# Designing a minibinder against Fusobacterium TnpV

The target is the TnpV protein of Fusobacterium, or possibly one domain of it.

Target sequence: MKKEILAGKEYIVENGLYYPVNKECIFEKMGGAYRLVEIDKEYNVEVLVPDIEFEDIDNSKLNSIGRARLKYLQDYDKDKYLVFIATGELMSHLLSIQEEAEQMRENMLPSMKKEWGLTEQLKIDDQMKWVGLMNNLEATIKEIIFKELVYV

Starting minibinder, 89 residues: SRISRLIERLAELLEEAIESRPPEEAEGLRRFLEILKKQNPEDVAELIGGGVIIRDPDKEPPEEELSEDHRRARRIVETIEEIKEEARR

Computed backbone of the complex, before any changes:
């Protein structure tokens, strides 16, 4: 185990990566490390820069749920967002939220249709009422999904 | 915001530093620039705020002896220090 002190702060050094001993932010507490970047050789200026490999987010694979989850993380849960970025798990997390949302919708839809009286007979008897109730049901399901999966 | 302006200034300085040296010597600078460009400025400030600047103040040359590369390095350090100070508020 190699230790170095840089500008009054202690680091454990492994394979060119600097791990702070005293962890002060979520990136560091989750095991994040730094690399030295030389700014000026003659002036002896070096900066420790977070060692992060940013993944490219493929927007073509994101639906409205995935995009909403991403925006929520960026705007309202920056600690969790930074963890996903630092671990390279952001895209896989967004896709898993999309899959969970679809599964949740599929699980809720049959029982809620029964509870709300959305039958084939109602569709025949009063098509406009059936459409209105169906639209309200879909909106209710979406609100539940957002509360349970997106805004957490 | 002030952090956004500082991050933008830092990115410009890093781009100039990258262009002023052989490509094989600029990899660390390109990684640093990527961090600045991929994130919201406040997120970047938090990541940089934990970073450390290492310099030898006893080896600083007089102003009239600085090359353009060294003047840029000084401005880079100053901008990082301003970002770190702003992030503590």

The site spans target strands carrying V37, I39, D40 and V45 through P50, a loop with I52, F54 and D56, and a helical patch around K78 and L82. The starting binder pairs a short strand with the backbone of target E46 and L48, and lays three helices on the surrounding surface.

Every structure here is a computational prediction, and each mutation's effect is inferred from those predictions rather than measured. Each variant is built on the best design so far, the baseline, and its mutations are kept only if it does better.

## I54V + I80L

In the model, I54V + I80L renders the binder no more or less sticky toward the target. On the binder's strand, I54 rests against target L6 and E46 and makes a backbone hydrogen bond to E46, whereas valine only grazes the target. In helix 4, leucine meets target V47 as I80 does. The contacts do not explain why the looser strand costs nothing.

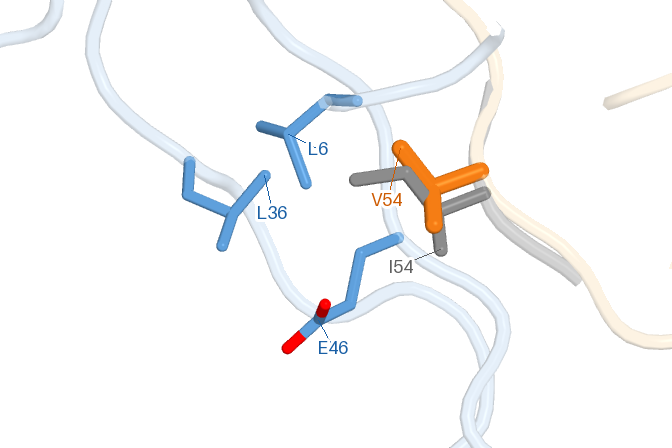
Binder I54V beside target L6, L36 and E46, with the old side chain gray, the new one orange and target residues blue. In every panel, a dashed line is a polar contact in that particular model; some don't hold up in repeat predictions, and the text doesn't count them.

## G28K + V77A

It would seem that G28K + V77A leaves predicted affinity lower. In binder helix 2, lysine reaches target R35 and V37, where glycine hardly meets V37. In helix 4, alanine gives up a faint contact with target V45. Some contacts form elsewhere, but binder I35 leaves target F54, and binder L47 leaves target F27 and I52. These hydrophobic losses may explain the drop, though neither mutation can be singled out.

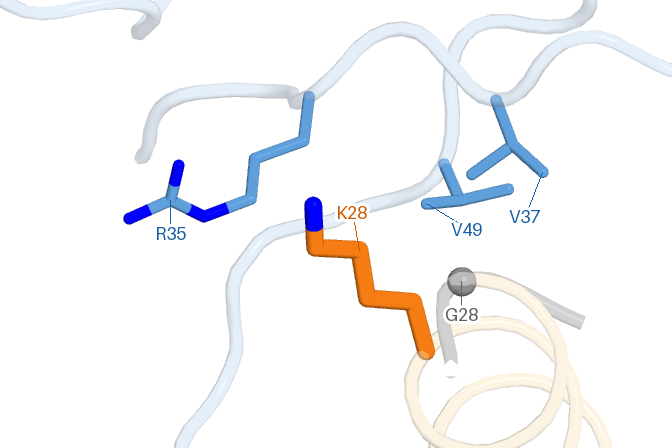
Binder G28K with target R35, V37 and V49.

## K38R

In the modelled complex, the K38R variant binds about as favorably as the baseline. At this helix 2 position, both lysine and arginine lie against target F54 and form a salt bridge with D56. Each offers a long aliphatic stem and a positive tip, which probably makes them interchangeable here.

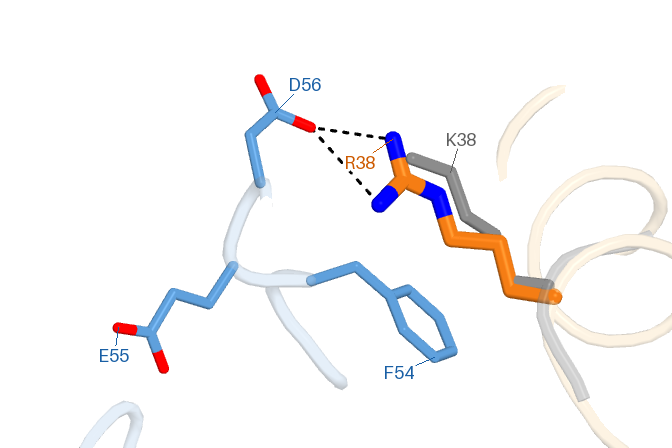
Binder K38R with target F54, E55 and D56.

## R21Q + I35V

R21Q + I35V is predicted to make the binder less sticky. Binder loop position 21 only brushes target E38 and I39 with either side chain. In helix 2, I35 covers target P50 and F54, while the shorter valine keeps only F54. Reduced nonpolar coverage is a possible cause, but its effect cannot be separated from that of losing the arginine.

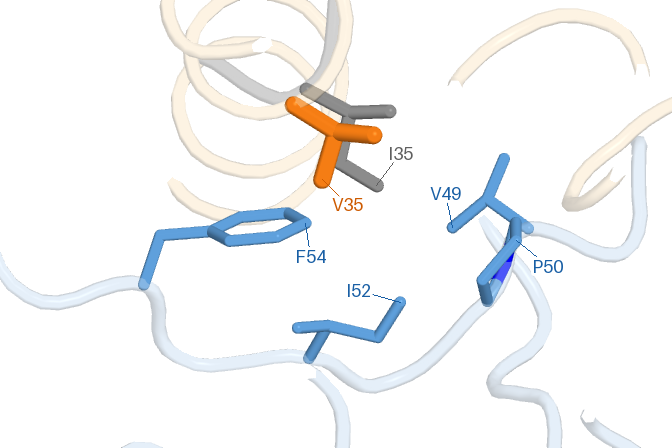
Binder I35V with target V49, P50, I52 and F54.

## A73N

A73N appears to leave computed affinity higher. Alanine in binder helix 4 simply sits against target D40. Asparagine contacts both I39 and D40, hydrogen bonding to the I39 backbone and to D40. A short amide can both donate and accept hydrogen bonds, which likely suits the exposed polar groups of this strand. Binder R21 also gains a hydrogen bond to the target E38 backbone. A73N joins the baseline.

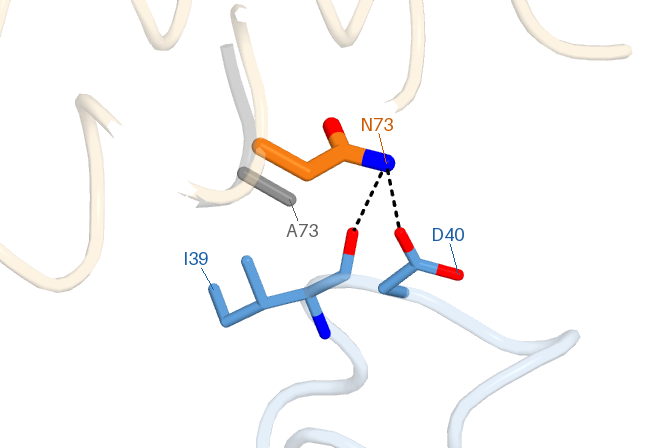
Binder A73N with target I39 and D40.

## K38R in the presence of N73

Modelled on the new baseline, K38R again binds about as favorably. Arginine retains lysine's contact with target F54 and its salt bridge to D56, and adds a hydrogen bond to the E55 backbone. The extra bond brings no evident benefit, so lysine stays.

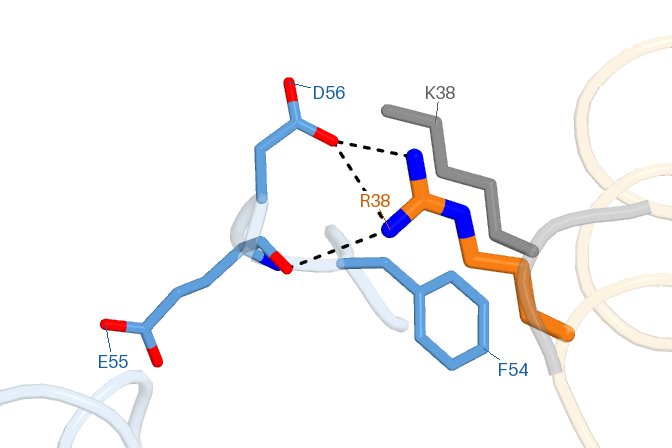
Binder K38R alongside target F54, E55 and D56.

## L29F + V52D

By prediction, L29F + V52D makes the binder neither more nor less sticky. Phenylalanine in helix 2 extends leucine's contact with target V37 to I39. On the binder's strand, aspartate trades valine's packing against target L48 for a salt bridge with K9 and a hydrogen bond to Y11, while the backbone pairing with L48 holds. Binder R21 loses its bond to target E38, so gains and losses may cancel.

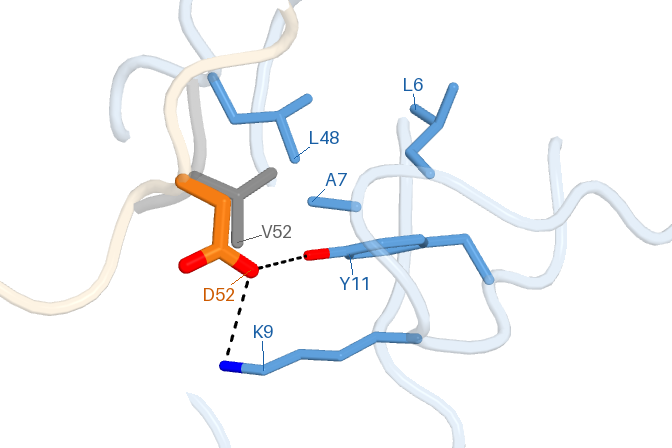
Binder V52D with target L6, A7, K9, Y11 and L48.

## I35E + D43N

It would seem that I35E + D43N leaves predicted affinity where it was. Glutamate keeps isoleucine's contact with target F54 and adds I52, presumably through its nonpolar stem. In binder helix 3, D43 forms a salt bridge with target K78 and touches Y81, whereas asparagine meets L82 instead. That salt bridge therefore looks dispensable, at least in this pairing.

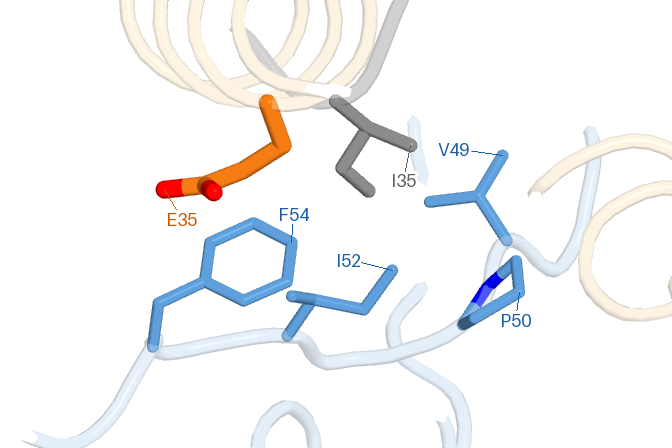
Binder I35E with target V49, P50, I52 and F54.

## I76V + I80L

In the computed complex, the I76V + I80L variant binds about as well as the baseline. Both helix 4 positions keep their partners, target I39 for position 76 and target V47 for position 80. This face seems to accept modest changes in aliphatic size and branching.

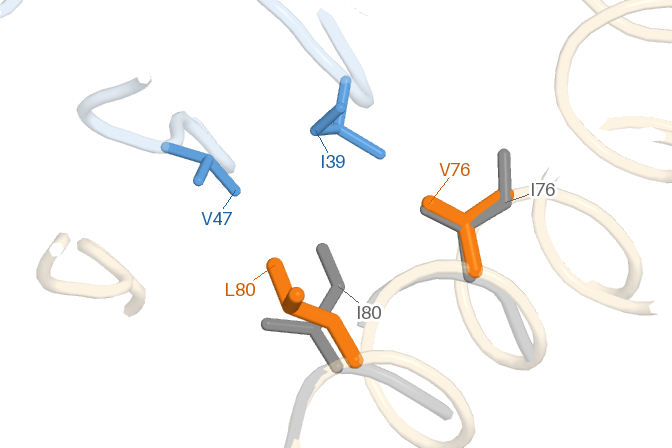
Binder I76V + I80L with target I39 and V47.

## I35Y + D43Y

In the model, I35Y + D43Y leaves the binder about as sticky as before. Tyrosine at binder position 35 spreads from target F54 onto P50 and I52. At binder position 43, tyrosine replaces the salt bridge with packing against target Q74, K78 and Y81, plus hydrogen bonds to the L73 and Q74 backbone. Meanwhile, binder L47 shifts from target I52 to P50, and binder I53 leaves target V47. The rings may be redistributing contact more than improving it.

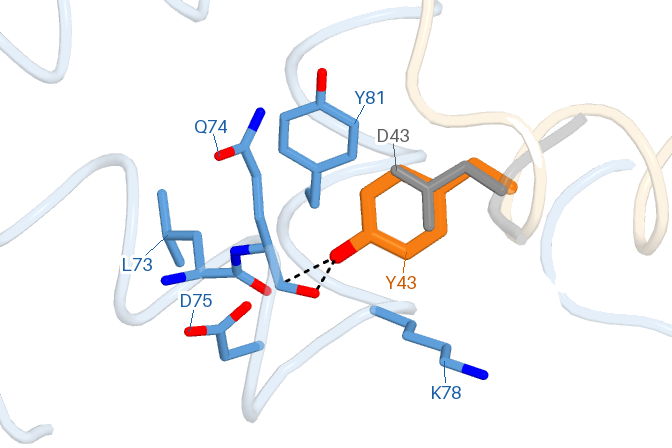
Binder D43Y with target L73, Q74, D75, K78 and Y81.

## N73Y

N73Y appears to leave predicted affinity far lower. Tyrosine still lies against target I39 and D40, but asparagine's hydrogen bonds are gone. Farther away, binder V52 loses its packing against target A7 and L48, along with its backbone bond to L48. Since alanine also lacks the amide yet preserves that pairing, the ring's bulk probably adds to the damage by displacing the binder. N73 stays.

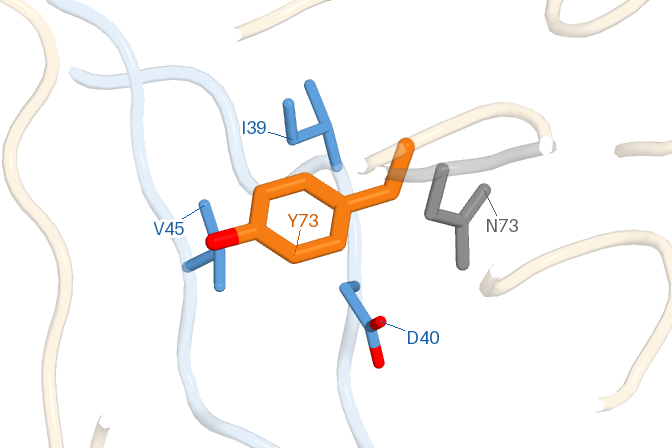
Binder N73Y with target I39, D40 and V45.

## Q39Y + D43I

In the modelled complex, the Q39Y + D43I variant binds more favorably than the baseline. At binder loop position 39, tyrosine keeps glutamine's contacts with target F54 and I85, and packs against Y81 instead of hydrogen bonding to it. Isoleucine at position 43 gives up the salt bridge and nestles among target K78, Y81 and L82.

The target's helical patch thus seems to welcome nonpolar surface, although the credit belongs to the pair. Nearby, binder R31 gains a hydrogen bond to the target I52 backbone, while binder K38 loses its salt bridge to target D56. Both mutations are carried forward.

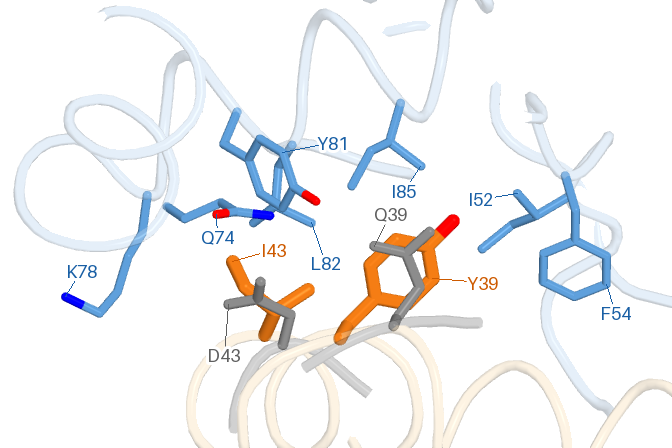
Binder Q39Y + D43I with target residues including F54, K78, Y81, L82 and I85.

## K38R + G51I

K38R + G51I is predicted to render the binder stickier. Arginine keeps the contacts with target F54 and E55 and restores the salt bridge to D56. In the loop before the binder's strand, G51 scarcely reaches target Y34 and L48, whereas isoleucine lies along V47, L48, V49 and P50.

Covering this hydrophobic stretch is a plausible source of the gain, given that K38R alone is neutral on earlier baselines. However, those baselines already have the D56 salt bridge, so arginine may contribute here. Both mutations enter the baseline.

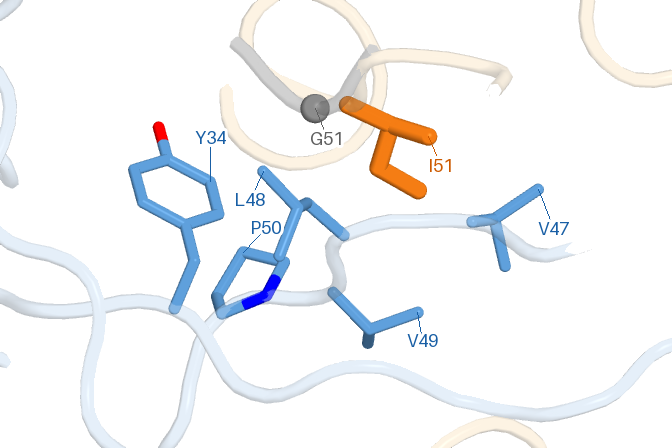
Binder G51I with target Y34, V47, L48, V49 and P50.

## I35F + R38Y

It would seem that I35F + R38Y leaves computed affinity lower. Binder I35 now spans target P50, I52 and F54, but phenylalanine reaches only I52. Tyrosine at position 38 preserves the contacts with target F54 and E55 but has no charge to pair with D56. Binder L47 also loses target P50 and I52. Poorer packing, the missing charge or both could be responsible.

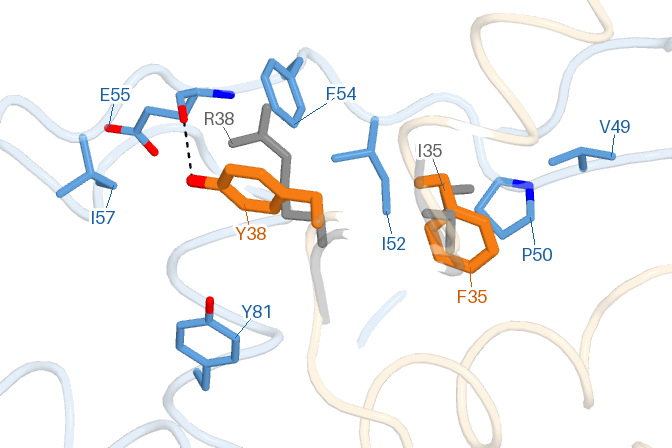
Binder I35F + R38Y with target residues including P50, I52, F54 and E55.

## L29I + V77A

The L29I + V77A variant is modelled to bind about as favorably as the baseline. Binder L29 sits against target V37, while isoleucine only skims V37 and E38. Position 77 is marginal to the interface with either side chain. This tolerance hints that V77A is the milder half of G28K + V77A, though the backgrounds differ.

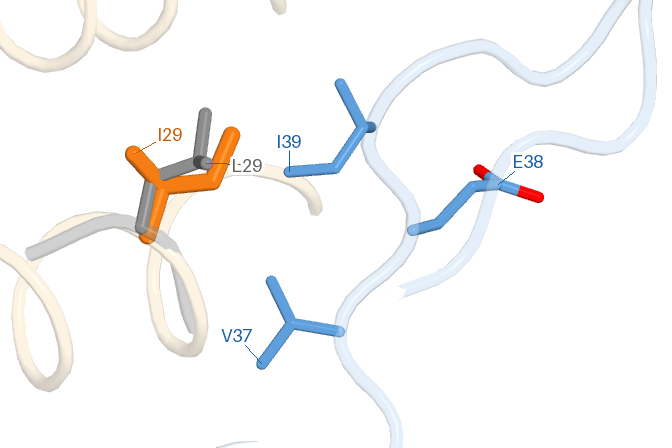
Binder L29I with target V37, E38 and I39.

## I51F + P61L

In the prediction, I51F + P61L makes the binder no more or less sticky. Phenylalanine retains isoleucine's contacts with target V47, V49 and P50 but drops L48. At binder loop position 61, leucine meets target Y43 just as proline does. The extra bulk brings no apparent advantage, and neither mutation is kept.

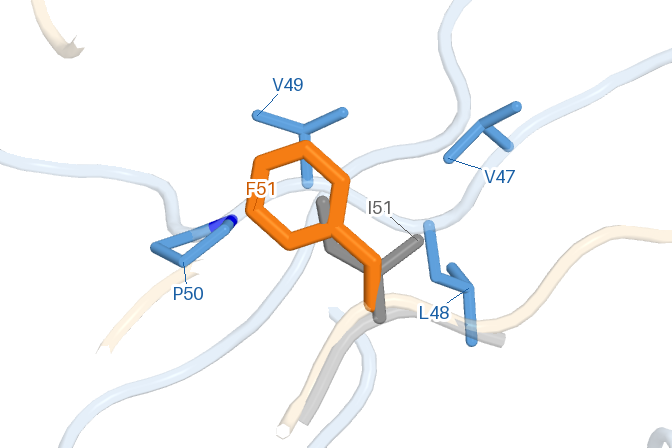
Binder I51F with target V47, L48, V49 and P50.

## The final design

The best design carries K38R + Q39Y + D43I + G51I + A73N. It is predicted to bind far more favorably than the start, and its interface is modelled with confidence.

Final sequence: SRISRLIERLAELLEEAIESRPPEEAEGLRRFLEILKRYNPEIVAELIGGIVIIRDPDKEPPEEELSEDHRRNRRIVETIEEIKEEARR

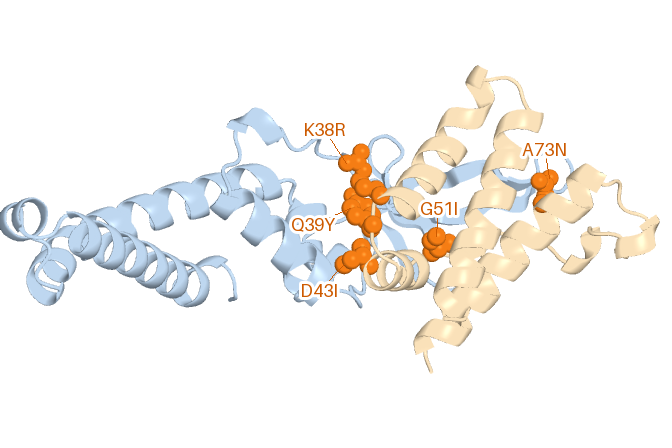
The whole final complex, with the target pale blue, the binder pale orange and side chains that differ from the start as orange spheres.

## What this target wants from a binder

The clearest predicted preference is a compact hydrogen-bonding side chain at binder position 73, facing target I39 and D40. Asparagine does better there than alanine and far better than tyrosine. Nearby in the fold, binder V52 and I54 pair with the backbone of target L48 and E46.

On evidence from paired mutations, the predictions also favor nonpolar coverage: an aromatic ring at binder position 39 against target F54 and I85, an aliphatic side chain at 43 against K78, Y81 and L82, and a hydrophobic one at 51 along V47 through P50. Binder I35 and L47 cover the region around target P50 and I52, and a long positive side chain at 38 reaches across target F54 to D56.

The predictions argue against a bulky ring at position 73 and against combinations that pull binder L47 off its hydrophobic partners. Conservative swaps at 76 and 80 offer little, and added contacts alone do not guarantee higher predicted affinity.